Biochemist: Which surface does this 69-residue minibinder cover on its target, a bacterial DUF4387 domain-containing protein?

Target: MTLLRDVCEHIRSKQAGPFWVTIDIWFNSRENFERFKDSLGIAPDVFEKLYNTDRESVKKIEVADFNLVKISYPRATPQGGMIERDLHSGQQCMRLLNQKLD

Starting binder: SNFNPEEQAAIARYLKFAQKQLRKVIAKYPKDGKLPEIKRLMRQAKKADSDRKYELLNEIMDLIDEIVQ

Computed backbone of the complex, before any changes:
């Protein structure tokens, strides 16, 4: 059994305008990136469940040279203004780290 | 500081991670025009307290994002 926390070197979330969140997942090796980048444990339906978003709106970009997967989703409730520190997204990233990948 | 000791340690690890990514970016994109600003921010981040360090690291990673995607 492999959890995202076991194969993740770094996870970061940021706002992409007032309506979107992007979660960046850096895998700890190229092998783990290739093995888990398409895992059902980080598929759009997981994001719908965890973040109350529409699975059809979830977007994924792979940056293989950096073992990086970028996942963007629309916020269920828009937040106004700029946020210098992402306190709530930090909590959301923690729940994603517990996802079973295999 | 807005960060407890565990969070401060996580920010220190974030610094080491960002330094690693910067080395990769320099190796792959040695002439990218954003590198001077990233290096300047990194020098500031190394000596900043945790609150300022976190802000600077986020700026650094945003600039790295612009290069790598």
């Amino acid at each position: 059994m492999t959890l995202l926390r076991d194969v993740c070197e770094h996870i970061r979330s940021k706002q992409a305008g007032p309506f979107w969140v992007t979660i960046d997942i850096w895998f700890n090796s190229r092998e783990n990136f290739e093995r888990f980048k398409d895992s059902l444990g980080i598929a759009p339906d997981v994001f719908e469940k965890l973040y109350n978003t529409d699975r059809e709106s979830v977007k994924k970009i792979e940056v293989a040279d950096f073992n990086l997967v970028k996942i963007s989703y629309p916020r269920a409730t828009p937040q106004g203004g700029m946020i210098e520190r992402d306190l709530h997204s930090g909590q959301q990233c923690m729940r994603l780290l517990n996802q079973k990948l295999d | 500081s807005n960060f407890n000791p565990e969070e401060q340690a996580a920010i220190a690890r974030y610094l080491k991670f960002a330094q690693k990514q910067l080395r990769k970016v320099i190796a792959k994109y040695p002439k990218d025009g954003k590198l001077p600003e990233i290096k300047r921010l990194m020098r500031q981040a190394k000596k900043a307290d945790s609150d300022r360090k976190y802000e600077l690291l986020n700026e650094i990673m945003d600039l790295i994002d612009e290069i790598v995607q």

Structural biologist: Its first and third helices lie across the target's strands and adjoining loops, a mix of charged and aromatic side chains. Structures and outcomes alike are computed, not measured, with each mutation's effect inferred from the predicted interface. Each mutant is compared with the parent sequence, the best design so far.

Biochemist: Does Phe3→Trp/Phe17→His/Glu55→Leu retain less affinity than the parent sequence?

Structural biologist: Binder Phe17 rests against target Glu9, His10 and Trp26, while Phe3 and Glu55 have no consistent partner. The mutant is predicted to retain less. It has no reliable placement; a more polar ring at 17 may be responsible, though the mutations are not separated.

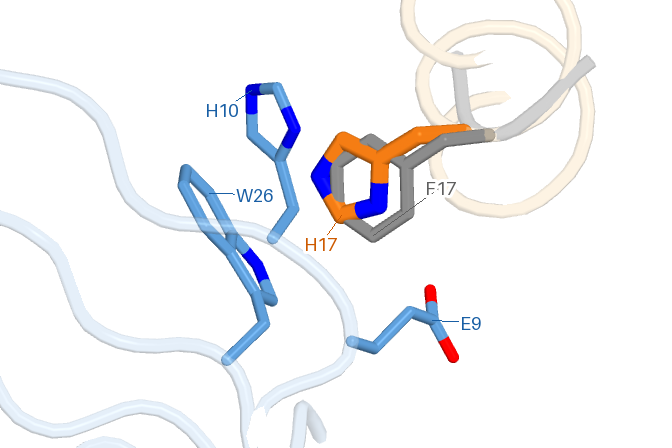
Phe17→His, with the old side chain gray, the new one orange, and target Glu9, His10 and Trp26 blue. These views use one predicted model apiece and draw its polar contacts as dashes; some don't hold up in repeat predictions, and the text doesn't count them.

Biochemist: How would you characterise Tyr14→His/Phe17→Asn?

Structural biologist: Alongside Phe17, binder Tyr14 leans on target His10 and hydrogen-bonds to target Arg12. The prediction is unfavourable: binding suffers. The new arrangement is uncertain, but shrinking both aromatics plausibly leaves His10 poorly covered.

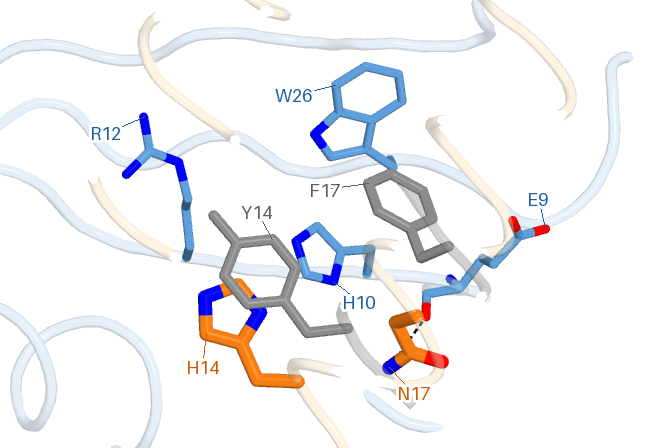
Tyr14→His/Phe17→Asn beside target Glu9, His10, Arg12 and Trp26.

Biochemist: What does Asn58→Tyr do to affinity?

Structural biologist: Binder Asn58 shares a backbone hydrogen bond with target Arg12. The mutation lowers predicted affinity. No dependable pose emerges, so I can only suggest that tyrosine fits less well than a compact amide.

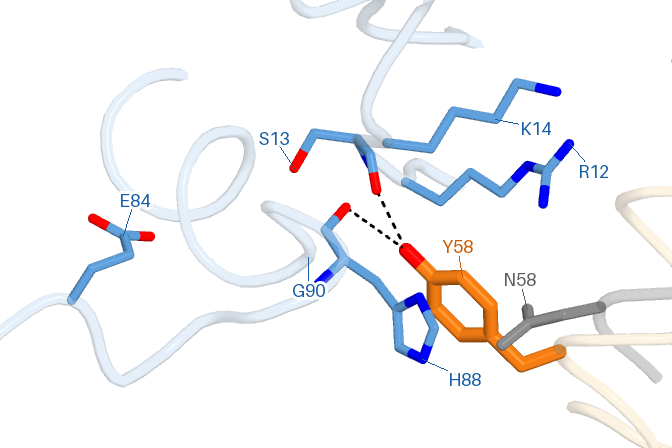
Asn58→Tyr with nearby target residues, including Arg12, Lys14 and His88.

Biochemist: Does Asp62→Gln/Val68→Tyr hold the target less tightly than the parent sequence?

Structural biologist: Binder Asp62 forms salt bridges with target Arg12 and Lys14, and Val68 nestles against target Val63 and Phe66. Yes, the modelled hold is far weaker. The geometry is unresolved; lost charge pairing, a crowded hydrophobic patch or both could contribute.

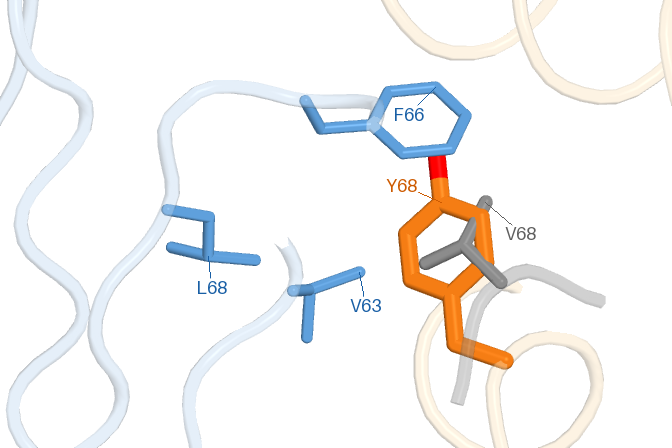
Val68→Tyr beside target Val63, Phe66 and Leu68.

Biochemist: Characterise the effect of Tyr54→His/Asp62→Glu.

Structural biologist: Binder Tyr54 has no persistent contact, and Asp62 has those two salt bridges. The effect is neutral: predicted binding is about the same, and the parent sequence stays. Glu62 keeps both bridges, suggesting that preserving charge suffices here, although binder Val68 loses target Val63 and binder Gln69 loses target Lys70.

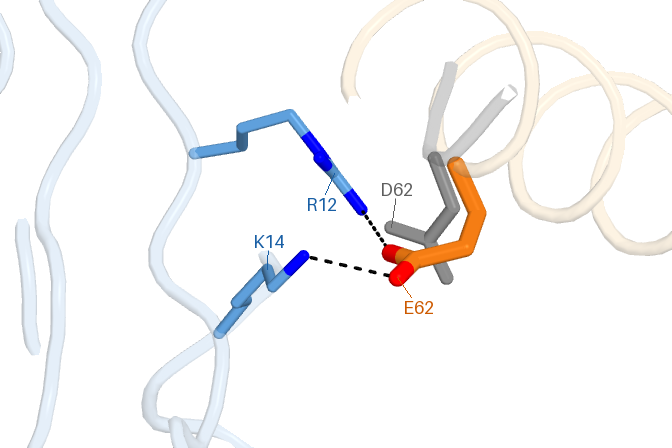
Asp62→Glu beside target Arg12 and Lys14.

Biochemist: What does Phe17→Met do on its own?

Structural biologist: It removes the ring lying against target Glu9, His10 and Trp26, and expected affinity falls. The mutant cannot be placed with confidence, but the result suggests that a flexible hydrophobic chain cannot stand in for that flat ring.

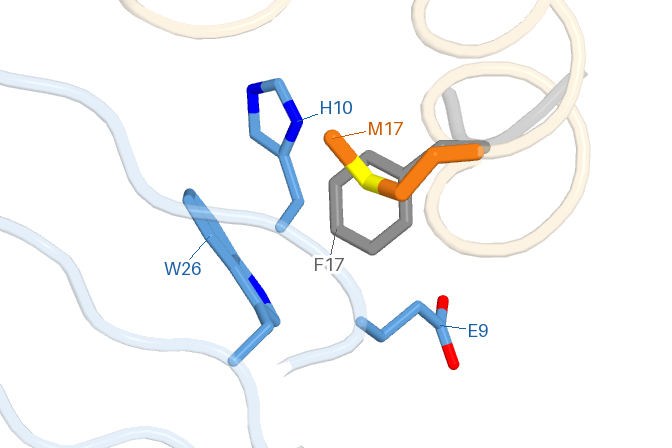
Phe17→Met beside target Glu9, His10 and Trp26.

Biochemist: Does Phe3→Met retain less affinity?

Structural biologist: Phe3 sits in a binder loop without lasting target contact. No, the mutant is predicted to hold more, and becomes the parent sequence. Met3 has no regular partner either, and binder Val68 loses target Val63, so the contacts do not explain the gain.

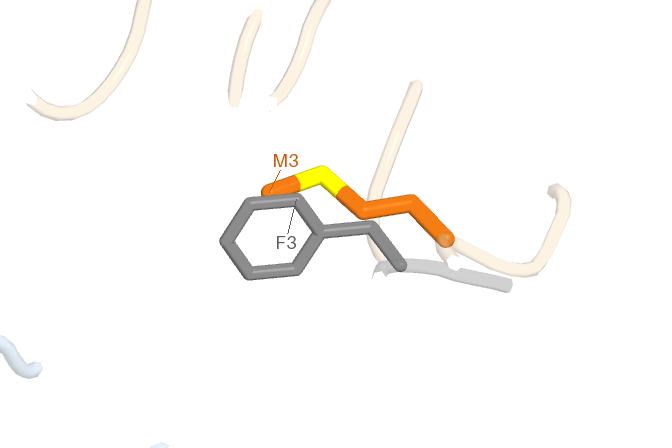
Phe3→Met, with the old binder laid onto the new pose and no target residue near enough to draw.

Biochemist: How would you describe the effect of Ile11→Val/Val68→Ile?

Structural biologist: Ile11, in the binder's first helix, grazes target Leu87; Val68, in the third, meets target Phe66. The effect is very favourable: computed binding improves greatly, and both mutations carry forward. Val11 has no stable contact, while Ile68 reaches target Trp26 as well as Phe66. Its extra carbon probably fills space between the rings, though neither mutation is tested alone.

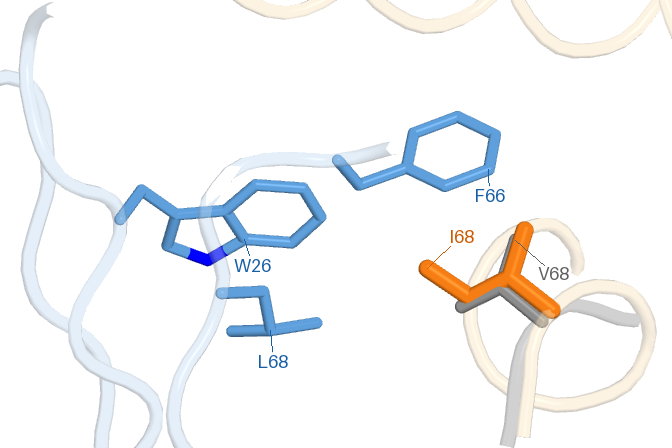
Val68→Ile beside target Trp26, Phe66 and Leu68.

Biochemist: What does Lys24→Trp/Gln69→Asp do to affinity?

Structural biologist: Binder Lys24 lies along target Phe66, and Gln69, at the binder's end, along target Lys70. Predicted affinity drops sharply. Trp24 still meets Phe66 and Asp69 forms a salt bridge with Lys70, but binder Tyr29 loses Phe66. The bulky indole may disturb packing around that ring.

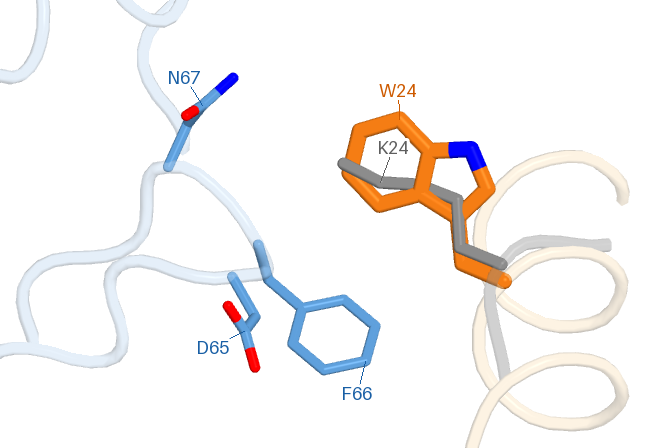
Lys24→Trp beside target Asp65, Phe66 and Asn67.

Biochemist: Does Phe17→Arg/Gln21→Asn keep less affinity than the parent sequence?

Structural biologist: Both first-helix residues touch target Trp26, with Phe17 also covering target Glu9 and His10. Yes, far less in the prediction. Arg17 keeps those two and hydrogen-bonds to Glu9's backbone, but loses Trp26; Asn21 touches Trp26 and bonds to His10. Even with further contacts elsewhere, polar bonds seem a poor exchange for aromatic packing.

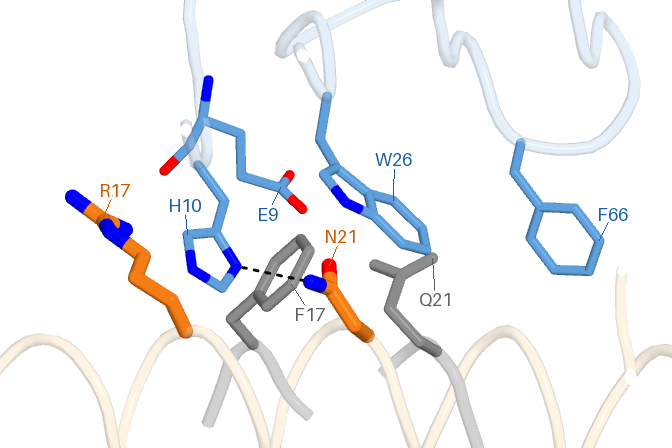
Phe17→Arg/Gln21→Asn beside target Glu9, His10, Trp26 and Phe66.

Biochemist: Characterise Lys20→His/Lys24→Leu/Tyr29→Val.

Structural biologist: Binder Lys20 pairs with target Glu9, while Lys24 and the loop residue Tyr29 contact target Phe66. Unfavourable: modelled binding suffers. Leu24 keeps Phe66, but His20 only brushes Glu9 and Val29 disengages. Those losses probably outweigh new contacts from binder Gln21 and Lys28.

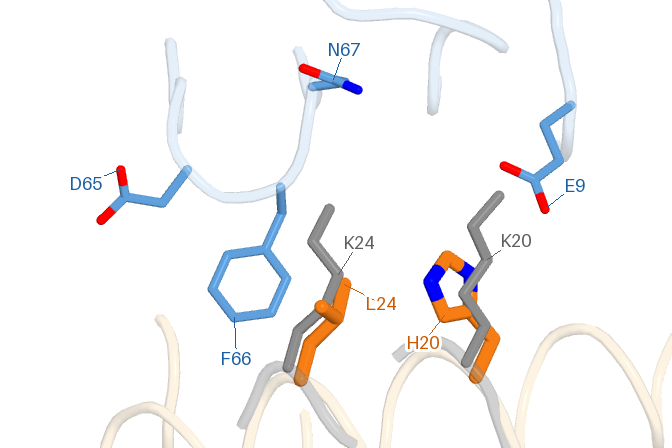
Lys20→His/Lys24→Leu beside target Glu9, Asp65, Phe66 and Asn67.

Biochemist: What happens to affinity with Asn58→Lys?

Structural biologist: In the current parent sequence, Asn58 only skims target Arg12. The mutation lowers expected affinity. Lys58 skims it too, and binder Met61 gains a backbone hydrogen bond to it. Contacts explain little, though a positive charge beside arginine may be unwelcome.

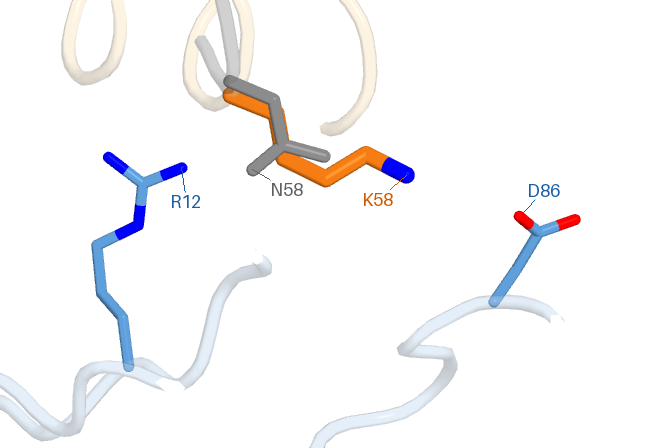
Asn58→Lys beside target Arg12 and Asp86.

Biochemist: Does Phe17→Leu/Lys24→Met retain less affinity?

Structural biologist: Binder Phe17 covers target Glu9, His10 and Trp26, and Lys24 flanks target Phe66. Yes, it is predicted to retain much less. There is no trustworthy pose. Losing the ring fits the other mutants at 17, but Met24 may contribute.

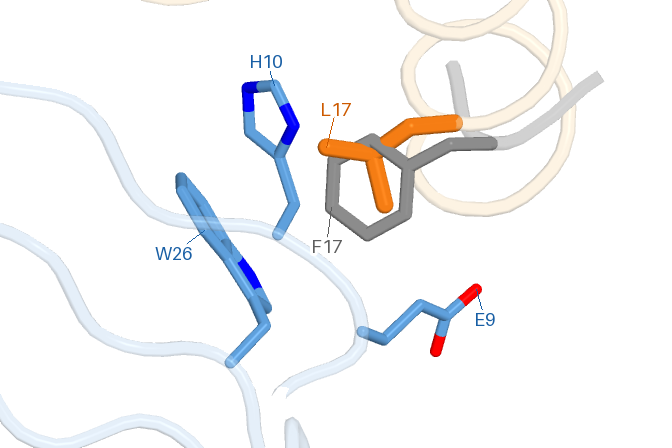
Phe17→Leu beside target Glu9, His10 and Trp26.

Biochemist: How would you characterise Asn58→Tyr/Asp62→Glu/Gln69→Ile?

Structural biologist: Binder Asn58 grazes target Arg12, Asp62 pairs with that arginine, and Gln69 touches target Lys70. Strongly unfavourable: computed binding suffers badly. Yet Glu62 bridges target Arg12 and Lys14, Tyr58 brushes both, and Ile69 keeps Lys70. These contacts offer no clear cause, although Tyr58 also fares worse alone.

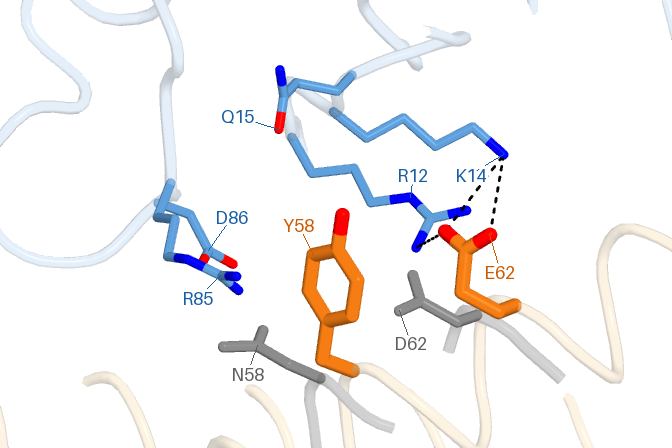
Asn58→Tyr/Asp62→Glu with target residues including Arg12, Lys14 and Asp86.

Biochemist: What does Lys20→Arg/Asn58→His do to affinity?

Structural biologist: Binder Lys20 has its salt bridge to target Glu9, and Asn58 its glancing contact with target Arg12. Predicted affinity falls. Both interactions survive, and binder Met61 adds a backbone hydrogen bond to Arg12. The cause is unclear, but the other replacements hint that position 58 prefers asparagine.

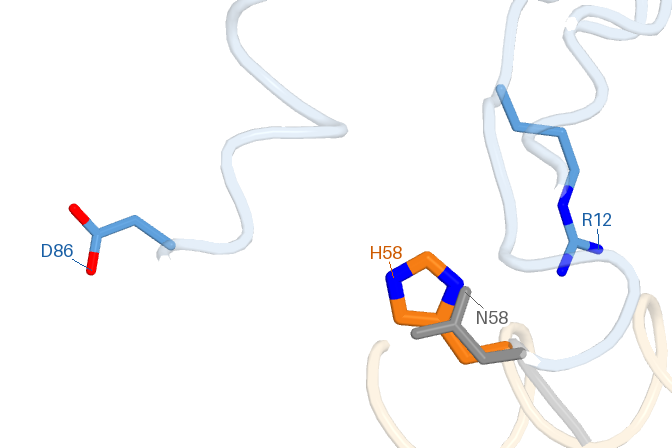
Asn58→His beside target Arg12 and Asp86.

Biochemist: Does Asp62→Glu/Gln69→Tyr keep less affinity?

Structural biologist: The original binder residues engage target Arg12 and Lys70, respectively. Yes, far less is expected. Glu62 bridges target Arg12 and Lys14, Tyr69 meets target Ile61 and Lys70, and binder Asn58 gains a hydrogen bond to Arg12, so contacts do not account for the drop. Since Glu62 is tolerated in an earlier background, I tentatively suspect bulk at 69.

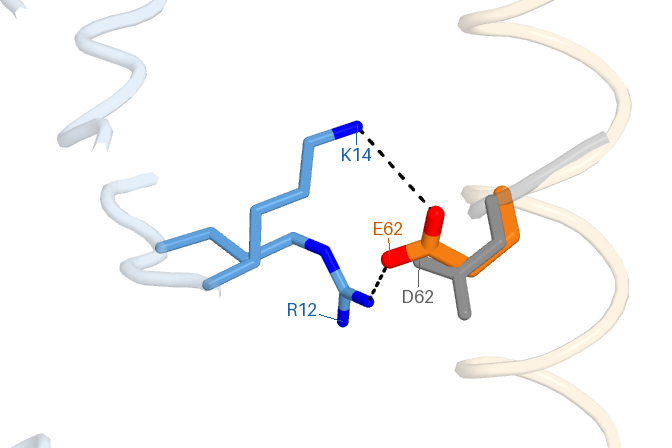
Asp62→Glu with target Arg12 and Lys14.

Biochemist: Characterise the effect of Met61→Lys.

Structural biologist: Met61, in the binder's third helix, rests on target Trp26. Very unfavourable: predicted binding suffers greatly. The complex has no convincing arrangement. Lysine probably puts charge where a nonpolar partner is needed, close to positive target Arg12 and Lys14.

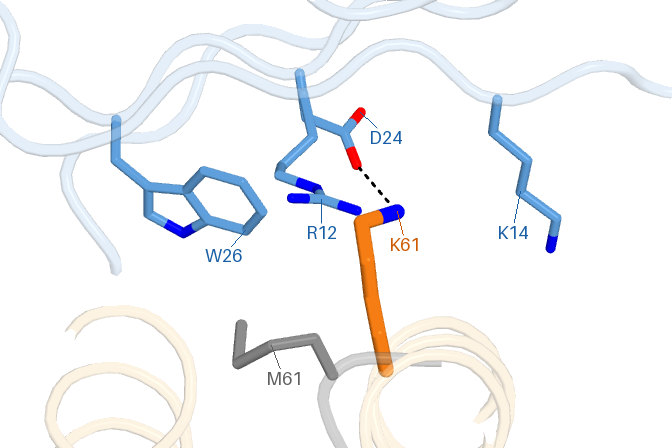
Met61→Lys beside target Arg12, Lys14, Asp24 and Trp26.

Biochemist: What does Tyr14→Trp/Lys16→Pro/Gln69→Thr do to affinity?

Structural biologist: Binder Tyr14 leans on target His10, Lys16 has no regular partner, and Gln69 touches target Lys70. Together the mutations raise predicted affinity, and all are kept. Trp14 both contacts and hydrogen-bonds to His10, Thr69 keeps Lys70, and Pro16 stays unengaged. Binder Asn58 gains a hydrogen bond to target Arg12, and Asp62 a salt bridge to target Lys14. The indole is a plausible contributor, but nothing isolates it, and proline usually strains a helix.

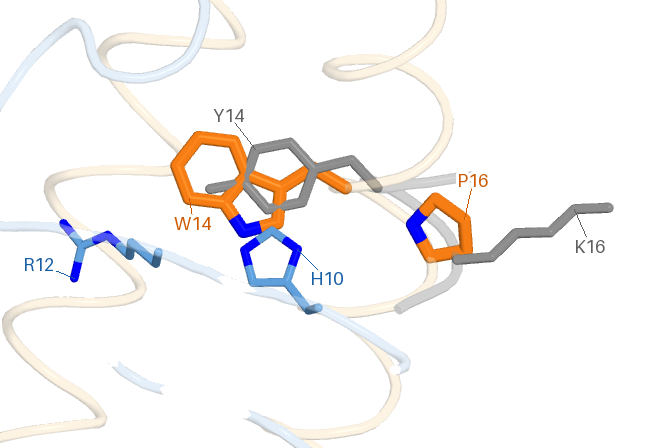
Tyr14→Trp/Lys16→Pro beside target His10 and Arg12.

Biochemist: Which design comes out best overall?

Structural biologist: The one carrying Phe3→Met/Ile11→Val/Tyr14→Trp/Lys16→Pro/Val68→Ile/Gln69→Thr, which is predicted to bind far better than the start.

Its sequence: SNMNPEEQAAVARWLPFAQKQLRKVIAKYPKDGKLPEIKRLMRQAKKADSDRKYELLNEIMDLIDEIIT

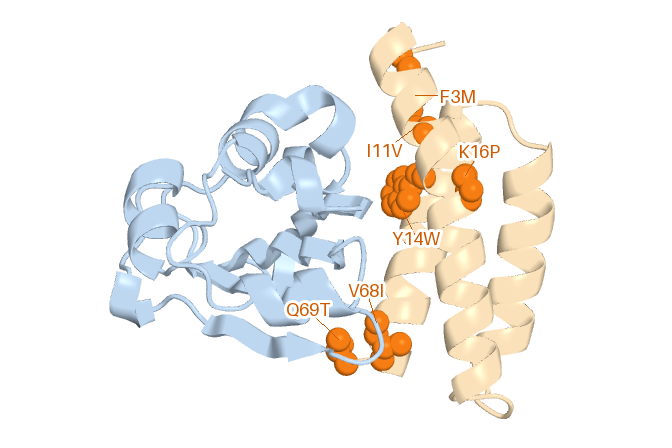
The final complex, with the target pale blue, the binder pale orange and side chains that differ from the start as orange spheres.

Biochemist: So what does this target want from a binder?

Structural biologist: The predictions favour aromatic and hydrophobic packing bordered by complementary charges. On the binder's first helix, that means phenylalanine at 17 over target Glu9, His10 and Trp26, and a large aromatic at 14 against His10. On the third, it means methionine at 61 on target Trp26, and a branched aliphatic such as isoleucine at 68, reaching target Trp26, Val63 and Phe66. Binder Lys24, Val25 and Tyr29 complete the packing around Phe66.

Around that centre, the favoured design sets binder Asp62 and Asp65 against the target's Arg12, Lys14 and Lys70, and binder Lys20 and Lys28 against the target's Glu9 and Asp65. It keeps asparagine at 58 to hydrogen-bond with target Arg12, and a modest polar residue at 69.

The predictions argue against replacing binder Phe17 or Asn58, or putting lysine at 61. With less certainty, because those mutations come in combinations, they also discourage removing the charge at 62 and placing bulky rings at 24, 68 or 69, even when new contacts appear.